# A minibinder against ribonuclease HII

A tryptophan on a β-strand marked one side of this site on ribonuclease HII, an enzyme that cleaves RNA in RNA–DNA hybrids. The site continued along the strand and across a helix bearing an arginine and several glutamates.

Target sequence: MEVNLLQYEKKYHNYIVAGVDEAGRGSLVGPVVASAVIIDKADIIPGIKDSKKLSKNKREILYERITSNYVWSTAIIAHTEIDNINILEATKKACAIAVANLSLKPQKILVDGNMKFSDIRFISIINGDNLSLSIAAASIIAKVTRDRLMLELSAEFPQYLWHKNYGYGTREHIEAIKTHGLSSYHRRSFKSC

Starting binder, 63 residues: MSEERRERLRRAFRGLFGEEFKKLVSKEERKEFREFLKKEGFPAVLTQNALFEYLEKFLEEKE

The two are predicted to dock like this:
């Protein structure tokens, strides 16, 4: 049985709808990234699905297609701000800023997960990146953007193996922290930091 | 910088640190840009447009 990825877009067909997702919320390092996408229903790009279900190469191809053909925005919240306001509030802030920076104002905003927003346009959908094409597209933009940022940082800080773990707390990353200490990009408010 | 270079950078910046961007801004320049951002107070929040504005400022100061 195949999931209908347009179920929410069809439900809200009379509205301008944006999908929102984030990347990097659980990482020990670097930013959290949120992206917002308004798909063009007249020009559905084939193959869009949850970024975690795509190969790196397929994510890169779809990133180019989405950013060339759809209205989109991204917001990057640094680790220092994450430490200042906590990861939940930083993630919500990233989502809100990504939406605010869209060139077209959405009337409904489908966001992955269970976060609650004061803006009534936001509709949180648990597992939303598997249920909404708009959220799936946003997941691709957020993942590719954040992965590229982490690869840039990994060249400066090769000892933490961020090119493999993207800042997440793998055994090797935790051991590197024990051996080398924290970098200036580690989220000092997080338990393993 | 020339208007032609600005337009090529704007198009390439759509793909933040993608292959086209990396052809226009070297690895050394990207490291220098990260140092520039630290000097600017290491912005806590960046949109794609704001990040491009910082990139423009950085490249103009290098010239």
């Amino acid at each position: 049985m195949e999931v209908n990825l347009l179920q929410y877009e069809k439900k809200y067909h009379n509205y301008i709808v944006a999908g929102v997702d984030e990347a990097g919320r659980g990482s020990l390092v670097g930013p959290v990234v949120a992206s917002a996408v308004i798909i063009d229903k007249a020009d559905i790009i084939p193959g869009i699905k949850d970024s975690k279900k795509l190969s790196k190469n397929k994510r890169e191809i779809l990133y180019e297609r989405i950013t060339s053909n759809y209205v989109w925005s991204t917001a990057i919240i640094a680790h220092t701000e994450i430490d200042n306001i906590n990861i939940l509030e930083a993630t919500k802030k990233a989502c809100a800023i990504a939406v605010a920076n869209l060139s077209l104002k959405p009337q409904k905003i489908l966001v992955d997960g269970n976060m609650k927003f004061s803006d009534i346009r936001f509709i949180s959908i648990i597992n939303g990146d598997n249920l909404s094409l708009s959220i799936a597209a946003a997941s691709i933009i957020a993942k590719v953007t954040r992965d590229r940022l982490m690869l840039e940082l990994s060249a400066e800080f090769p000892q933490y193996l961020w090119h493999k773990n993207y800042g997440y707390g793998t055994r090797e990353h935790i051991e590197a922290i024990k051996t080398h200490g924290l970098s200036s990009y580690h989220r000092r408010s997080f338990k393993s930091c | 910088m020339s208007e032609e270079r600005r337009e090529r950078l704007r198009r390439a910046f759509r793909g933040l640190f993608g292959e086209e961007f990396k052809k226009l801004v070297s690895k050394e320049e990207r490291k220098e840009f990260r140092e520039f951002l630290k000097k600017e107070g290491f912005p806590a929040v960046l949109t794609q447009n704001a990040l491009f504005e910082y990139l423009e400022k950085f490249l103009e100061e290098k010239e």

All structures and outcomes here were computed from a structural model and remain plausible but untested predictions. Each step made one or two substitutions in the incumbent, the best design up to that point, and they were carried forward only where stated.

Step 1. F17S replaced a binder loop phenylalanine that lay against the target's Arg148, Leu149 and Glu152. The variant was predicted to bind far worse and could not be placed reliably on the target. Serine was probably too small and polar to cover the leucine and the aliphatic stems of its charged neighbours.

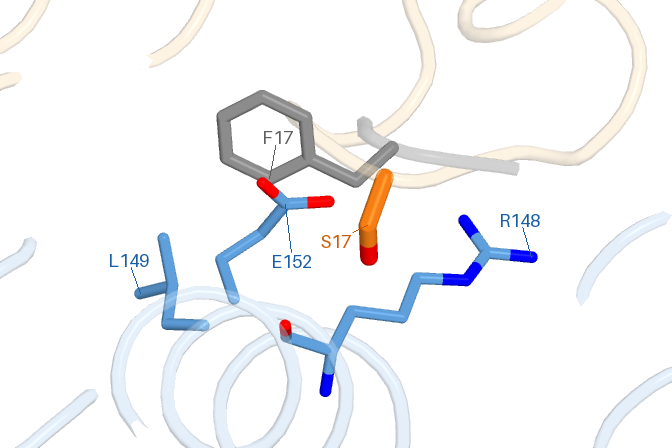
F17S beside target Arg148, Leu149 and Glu152, with the old side chain gray, the new one orange and target residues blue. Each close-up shows one of several predicted models, with close polar atoms joined by dashes; some don't hold up in repeat predictions, and the text doesn't count them.

Step 2. V45L+Q48S changed a loop valine touching target Ile77 and a glutamine in the binder's fourth helix touching target Trp72 and Thr74. The pair came out behind in the prediction. Leu45 added contact with target Ile97, and Ser48 kept Trp72 while forming a backbone hydrogen bond with Thr74. However, the backbone of binder Gly15 lost its hydrogen bond to target Arg148, suggesting a shift in fit that either substitution could have caused.

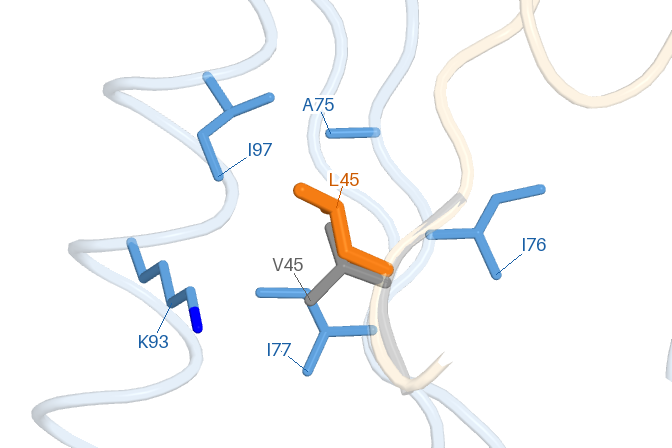
V45L among target Ile76, Ile77, Lys93 and Ile97.

Step 3. L16R altered a binder loop leucine whose backbone hydrogen-bonded to target Arg148. The calculation strongly disfavored it and gave no dependable bound arrangement. A positive charge may have been poorly tolerated near the target's Arg148 and nonpolar Ile76 and Leu149.

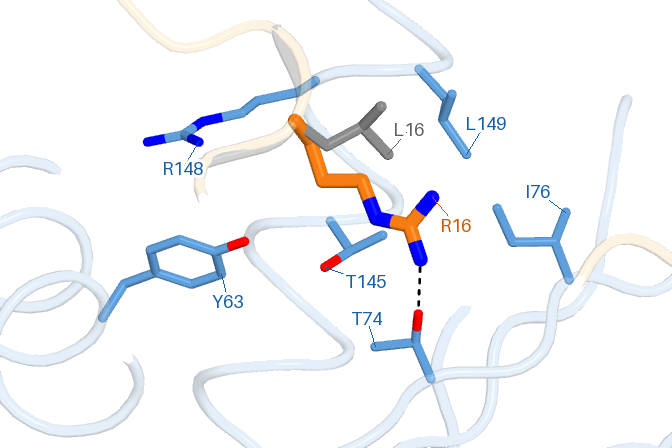
L16R with target Thr74, Ile76, Thr145, Arg148 and Leu149.

Step 4. F17E put an acid in place of the binder ring resting on target Arg148, Leu149 and Glu152. It was predicted to be highly deleterious, and the binder's position became uncertain. Any attraction to Arg148 presumably could not repay the lost nonpolar packing and the proximity of Glu152.

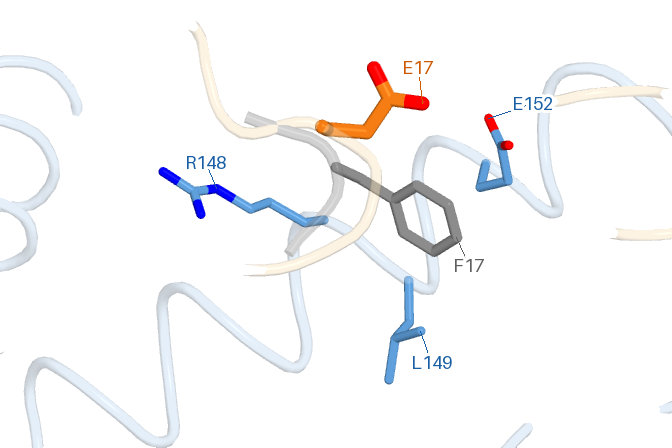
F17E next to target Arg148, Leu149 and Glu152.

Step 5. F17H+L46V changed the same phenylalanine and a binder loop leucine whose backbone paired with that of target Ile76. This design fell far behind in the prediction, with no trustworthy placement. Histidine may have been too polar, or β-branched valine awkward beside the strand, but their effects could not be separated.

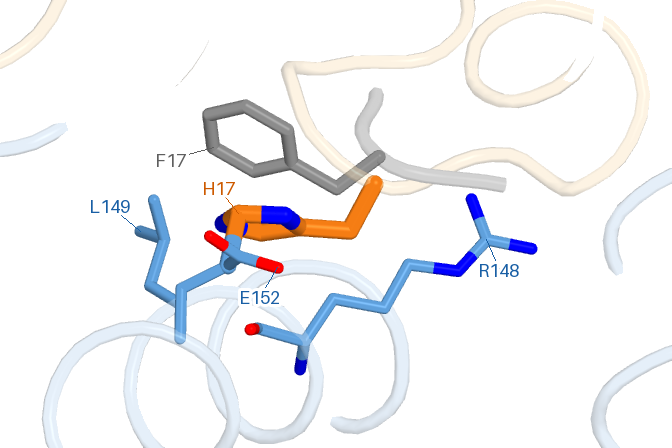
F17H with target Arg148, Leu149 and Glu152.

Step 6. R14N shortened an arginine in the binder's first helix that touched target Thr67 and Trp72 and hydrogen-bonded to Ser68 and, through its backbone, Tyr63. The substitution was predicted to be neutral, and the incumbent stayed. Asparagine retained the Tyr63 bond and the Trp72 contact, suggesting that the others contributed little on balance.

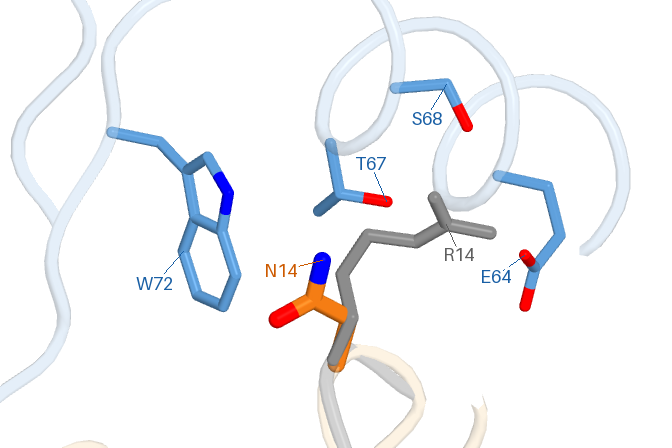
R14N near target Glu64, Thr67, Ser68 and Trp72.

Step 7. K38W replaced a lysine in the binder's third helix that only grazed target Glu156 and Tyr185. The variant was predicted to bind worse. Tryptophan settled against target His79, Ser184 and Tyr185, so the contacts, which had grown, did not explain the loss.

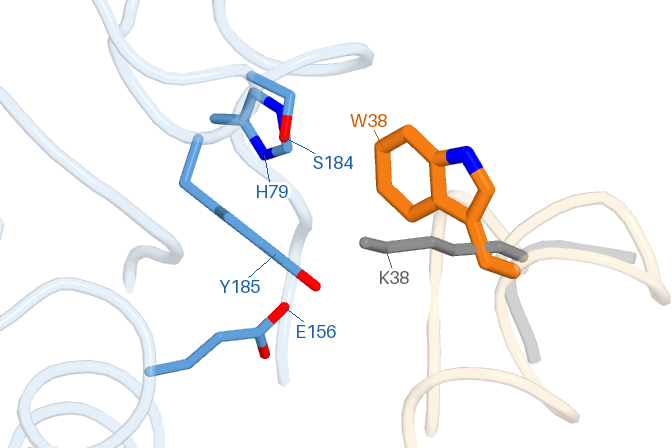
K38W among target His79, Glu156, Ser184 and Tyr185.

Step 8. F17W+V45I enlarged both the binder ring on target Arg148, Leu149 and Glu152 and the valine on target Ile77. The combination was disfavored by the calculation. Ile45 additionally reached target Lys93 and Ile97, but Trp17 merely brushed Arg148 and Leu149, and binder Arg14 lost its packing against target Trp72. A poor fit for the larger ring seemed likely, although neither substitution was tried alone.

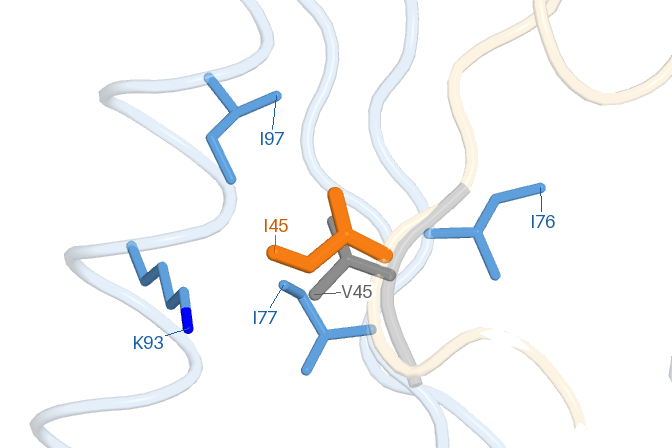
V45I with target Ile76, Ile77, Lys93 and Ile97.

Step 9. L16Y+E35Y replaced the loop leucine whose backbone bonded to target Arg148 and a third-helix glutamate lying near target Glu156. The pair was predicted to bind better and became the incumbent. Tyr16 hydrogen-bonded to target Thr74 and packed against Thr74, Ile76 and Thr145. Tyr35 made no lasting contact, and binder Arg14 ceased to pack against target Thr67. The gain could have come from Tyr16 suiting a partly polar surface, from relieved repulsion between the glutamates, or both.

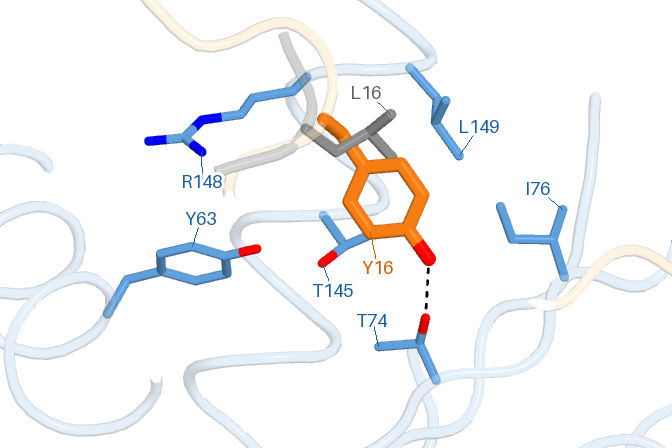
L16Y beside target Thr74, Ile76, Thr145 and Arg148.

Step 10. K27R+R34Q altered the binder's third helix, where Lys27 skimmed target Ala155 and Arg34 formed salt bridges with target Glu152 and Glu156. The prediction put this variant far behind. Arg27 remained marginal, while Gln34 touched Glu152 and hydrogen-bonded to its backbone, and binder Lys38 gained a hydrogen bond to target Ser184. The missing salt bridges were the likeliest cause, though R34Q was not isolated.

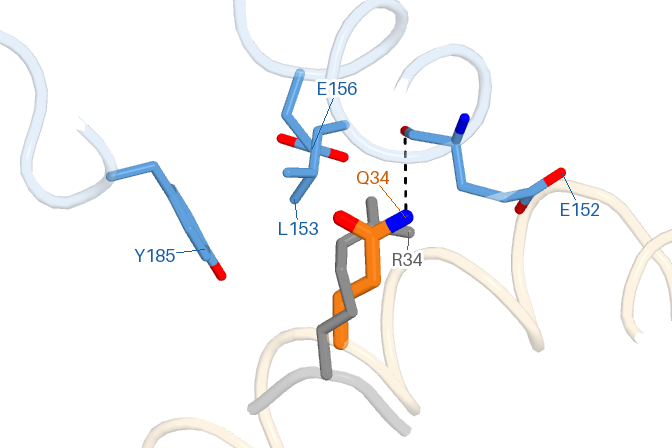
R34Q with target Glu152, Leu153, Glu156 and Tyr185.

Step 11. E63K reversed the charge of the binder's C-terminal side chain, which had no persistent contact with the target. It was predicted to be deleterious. Lysine made none either, leaving the result unexplained by the interface.

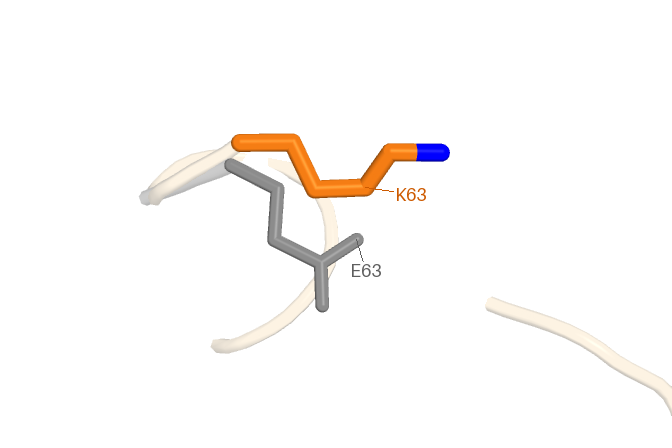
E63K, with no target residue near enough to draw.

Step 12. A44V enlarged a binder loop alanine that shared a backbone hydrogen bond with target Ala78 and touched Glu81. Valine came out behind in the prediction. Both contacts survived and offered no clear reason, though branching might have strained the loop.

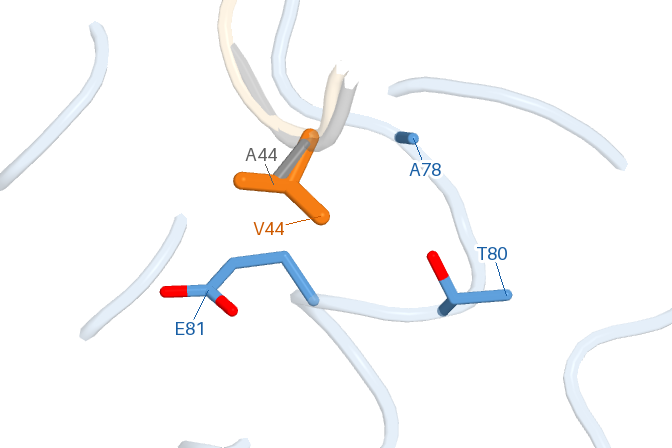
A44V beside target Ala78, Thr80 and Glu81.

Step 13. Q48H exchanged the fourth-helix glutamine resting on target Trp72. The calculation favored histidine, and it was carried forward. His48 also lay against Trp72, while binder Arg14 regained its packing against target Thr67 and added a hydrogen bond to it. A flat ring may have suited the indole better than glutamine did.

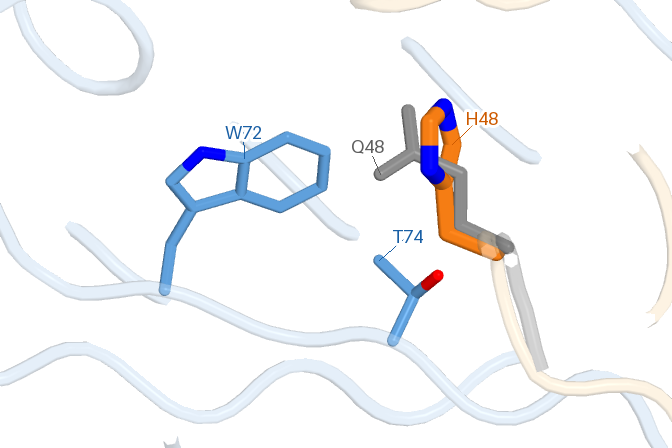
Q48H with target Trp72 and Thr74.

Step 14. L46Y replaced the binder leucine that paired backbone to backbone with target Ile76. It was predicted to be beneficial and joined the incumbent. Tyr46 preserved that bond and also packed against Ile76, plausibly reinforcing the pairing. Nearby, binder Val45 traded target Ile97 for Glu81 and Lys93, while binder Ala44 and Lys38 lost packing against target Glu81 and Tyr185, respectively.

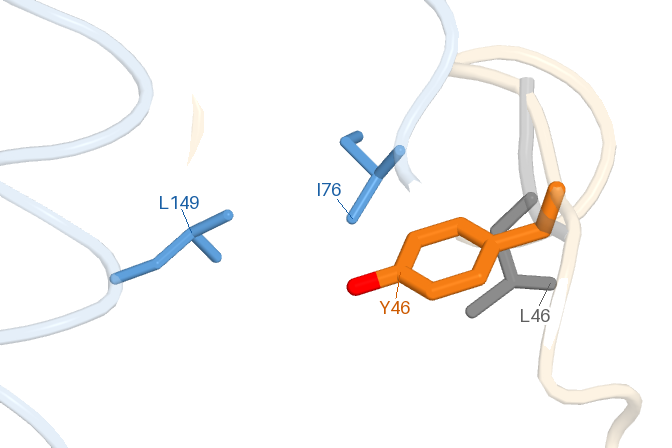
L46Y next to target Ile76 and Leu149.

Step 15. F17L substituted an aliphatic side chain for the binder ring, which by then rested on target Leu149 and Glu152. The variant was predicted to bind much worse. Leucine touched both, as well as Arg148, but binder Gly15 lost its bond to Arg148, and binder Tyr16 lost its bond to target Thr74 and its packing against Ile76. Phenylalanine's shape therefore seemed to position the whole loop, consistent with the losses seen with polar and larger replacements.

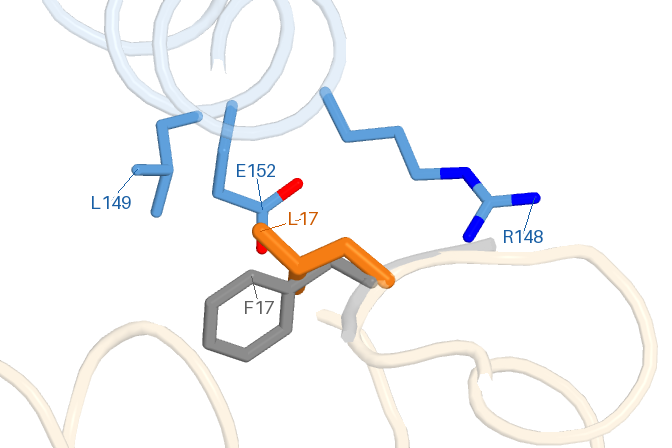
F17L against target Arg148, Leu149 and Glu152.

Step 16. G18A+T47V changed two binder loop residues, a glycine in faint contact with target Arg148 and a threonine against target Asn101. The pair was strongly disfavored by the calculation, and no reliable complex emerged. Alanine may have restricted a turn that needed glycine, or valine may have suited the polar asparagine poorly; either could have been responsible.

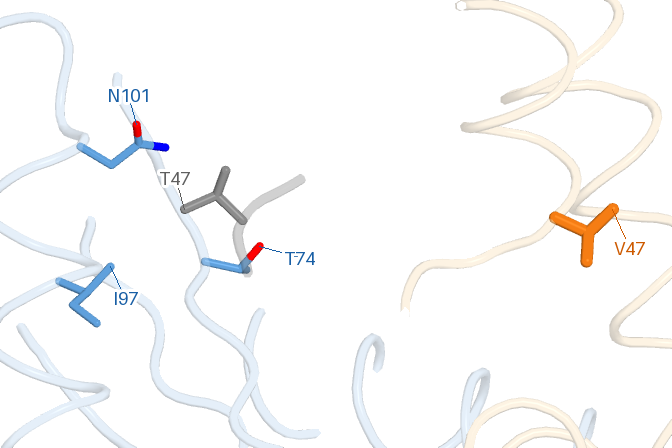
T47V, laid onto the earlier design's pose, with target Thr74, Ile97 and Asn101.

Step 17. Y46I replaced the binder tyrosine that both packed against target Ile76 and bonded to its backbone. Isoleucine came out far behind in the prediction. It kept both interactions, while target Glu81 passed from binder Val45 back to Ala44, and Val45 regained target Ile97. These small shifts hardly explained so large a loss, although a broad ring may have fitted better than a β-branched side chain.

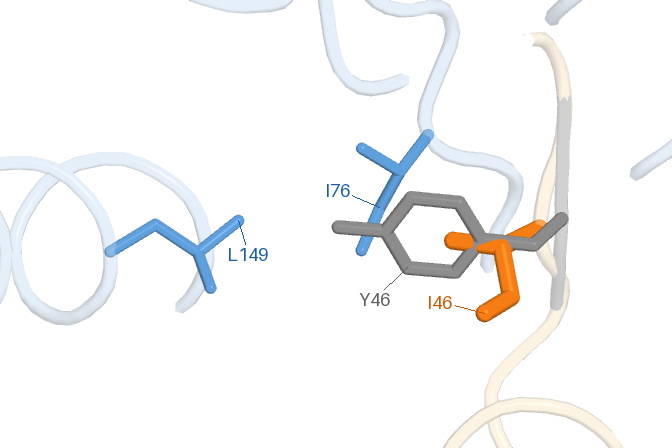
Y46I beside target Ile76 and Leu149.

The best design overall was the incumbent from step 14, carrying L16Y+E35Y+L46Y+Q48H. It was predicted to bind far better than the starting binder, with a confidently modelled interface.

Final sequence: MSEERRERLRRAFRGYFGEEFKKLVSKEERKEFRYFLKKEGFPAVYTHNALFEYLEKFLEEKE

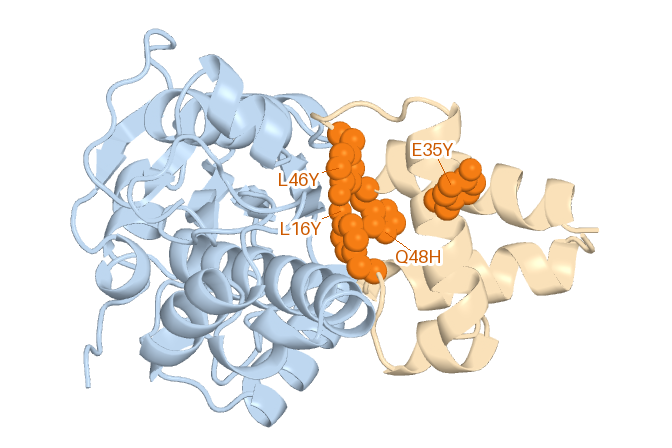
The final complex, with the target pale blue, the binder pale orange and side chains that differ from the start as orange spheres.

The predictions favored a binder anchored by two loops. In the first, Phe17 covered target Leu149 and Glu152, the Gly15 backbone bonded to target Arg148, and Tyr16, introduced alongside Tyr35, offered a hydrogen bond to target Thr74 and a ring to Ile76 and Thr145. In the second, the backbones of a small Ala44 and an aromatic Tyr46 paired with target Ala78 and Ile76, followed closely by His48 against target Trp72. Facing target Glu152 and Glu156, the favored design kept arginines at binder positions 30 and 34 and had no acid at 35. Binder position 14 tolerated asparagine.

The predictions argued most consistently against replacing binder Phe17. They also disfavored arginine at 16, tryptophan at 38, valine at 44, isoleucine at 46 and lysine at 63, while paired substitutions suggested, less certainly, keeping the binder's Gly18, Arg34, Val45 and Thr47. Added contacts alone did not ensure better predicted binding, and preserving the fit of both loops appeared to matter more.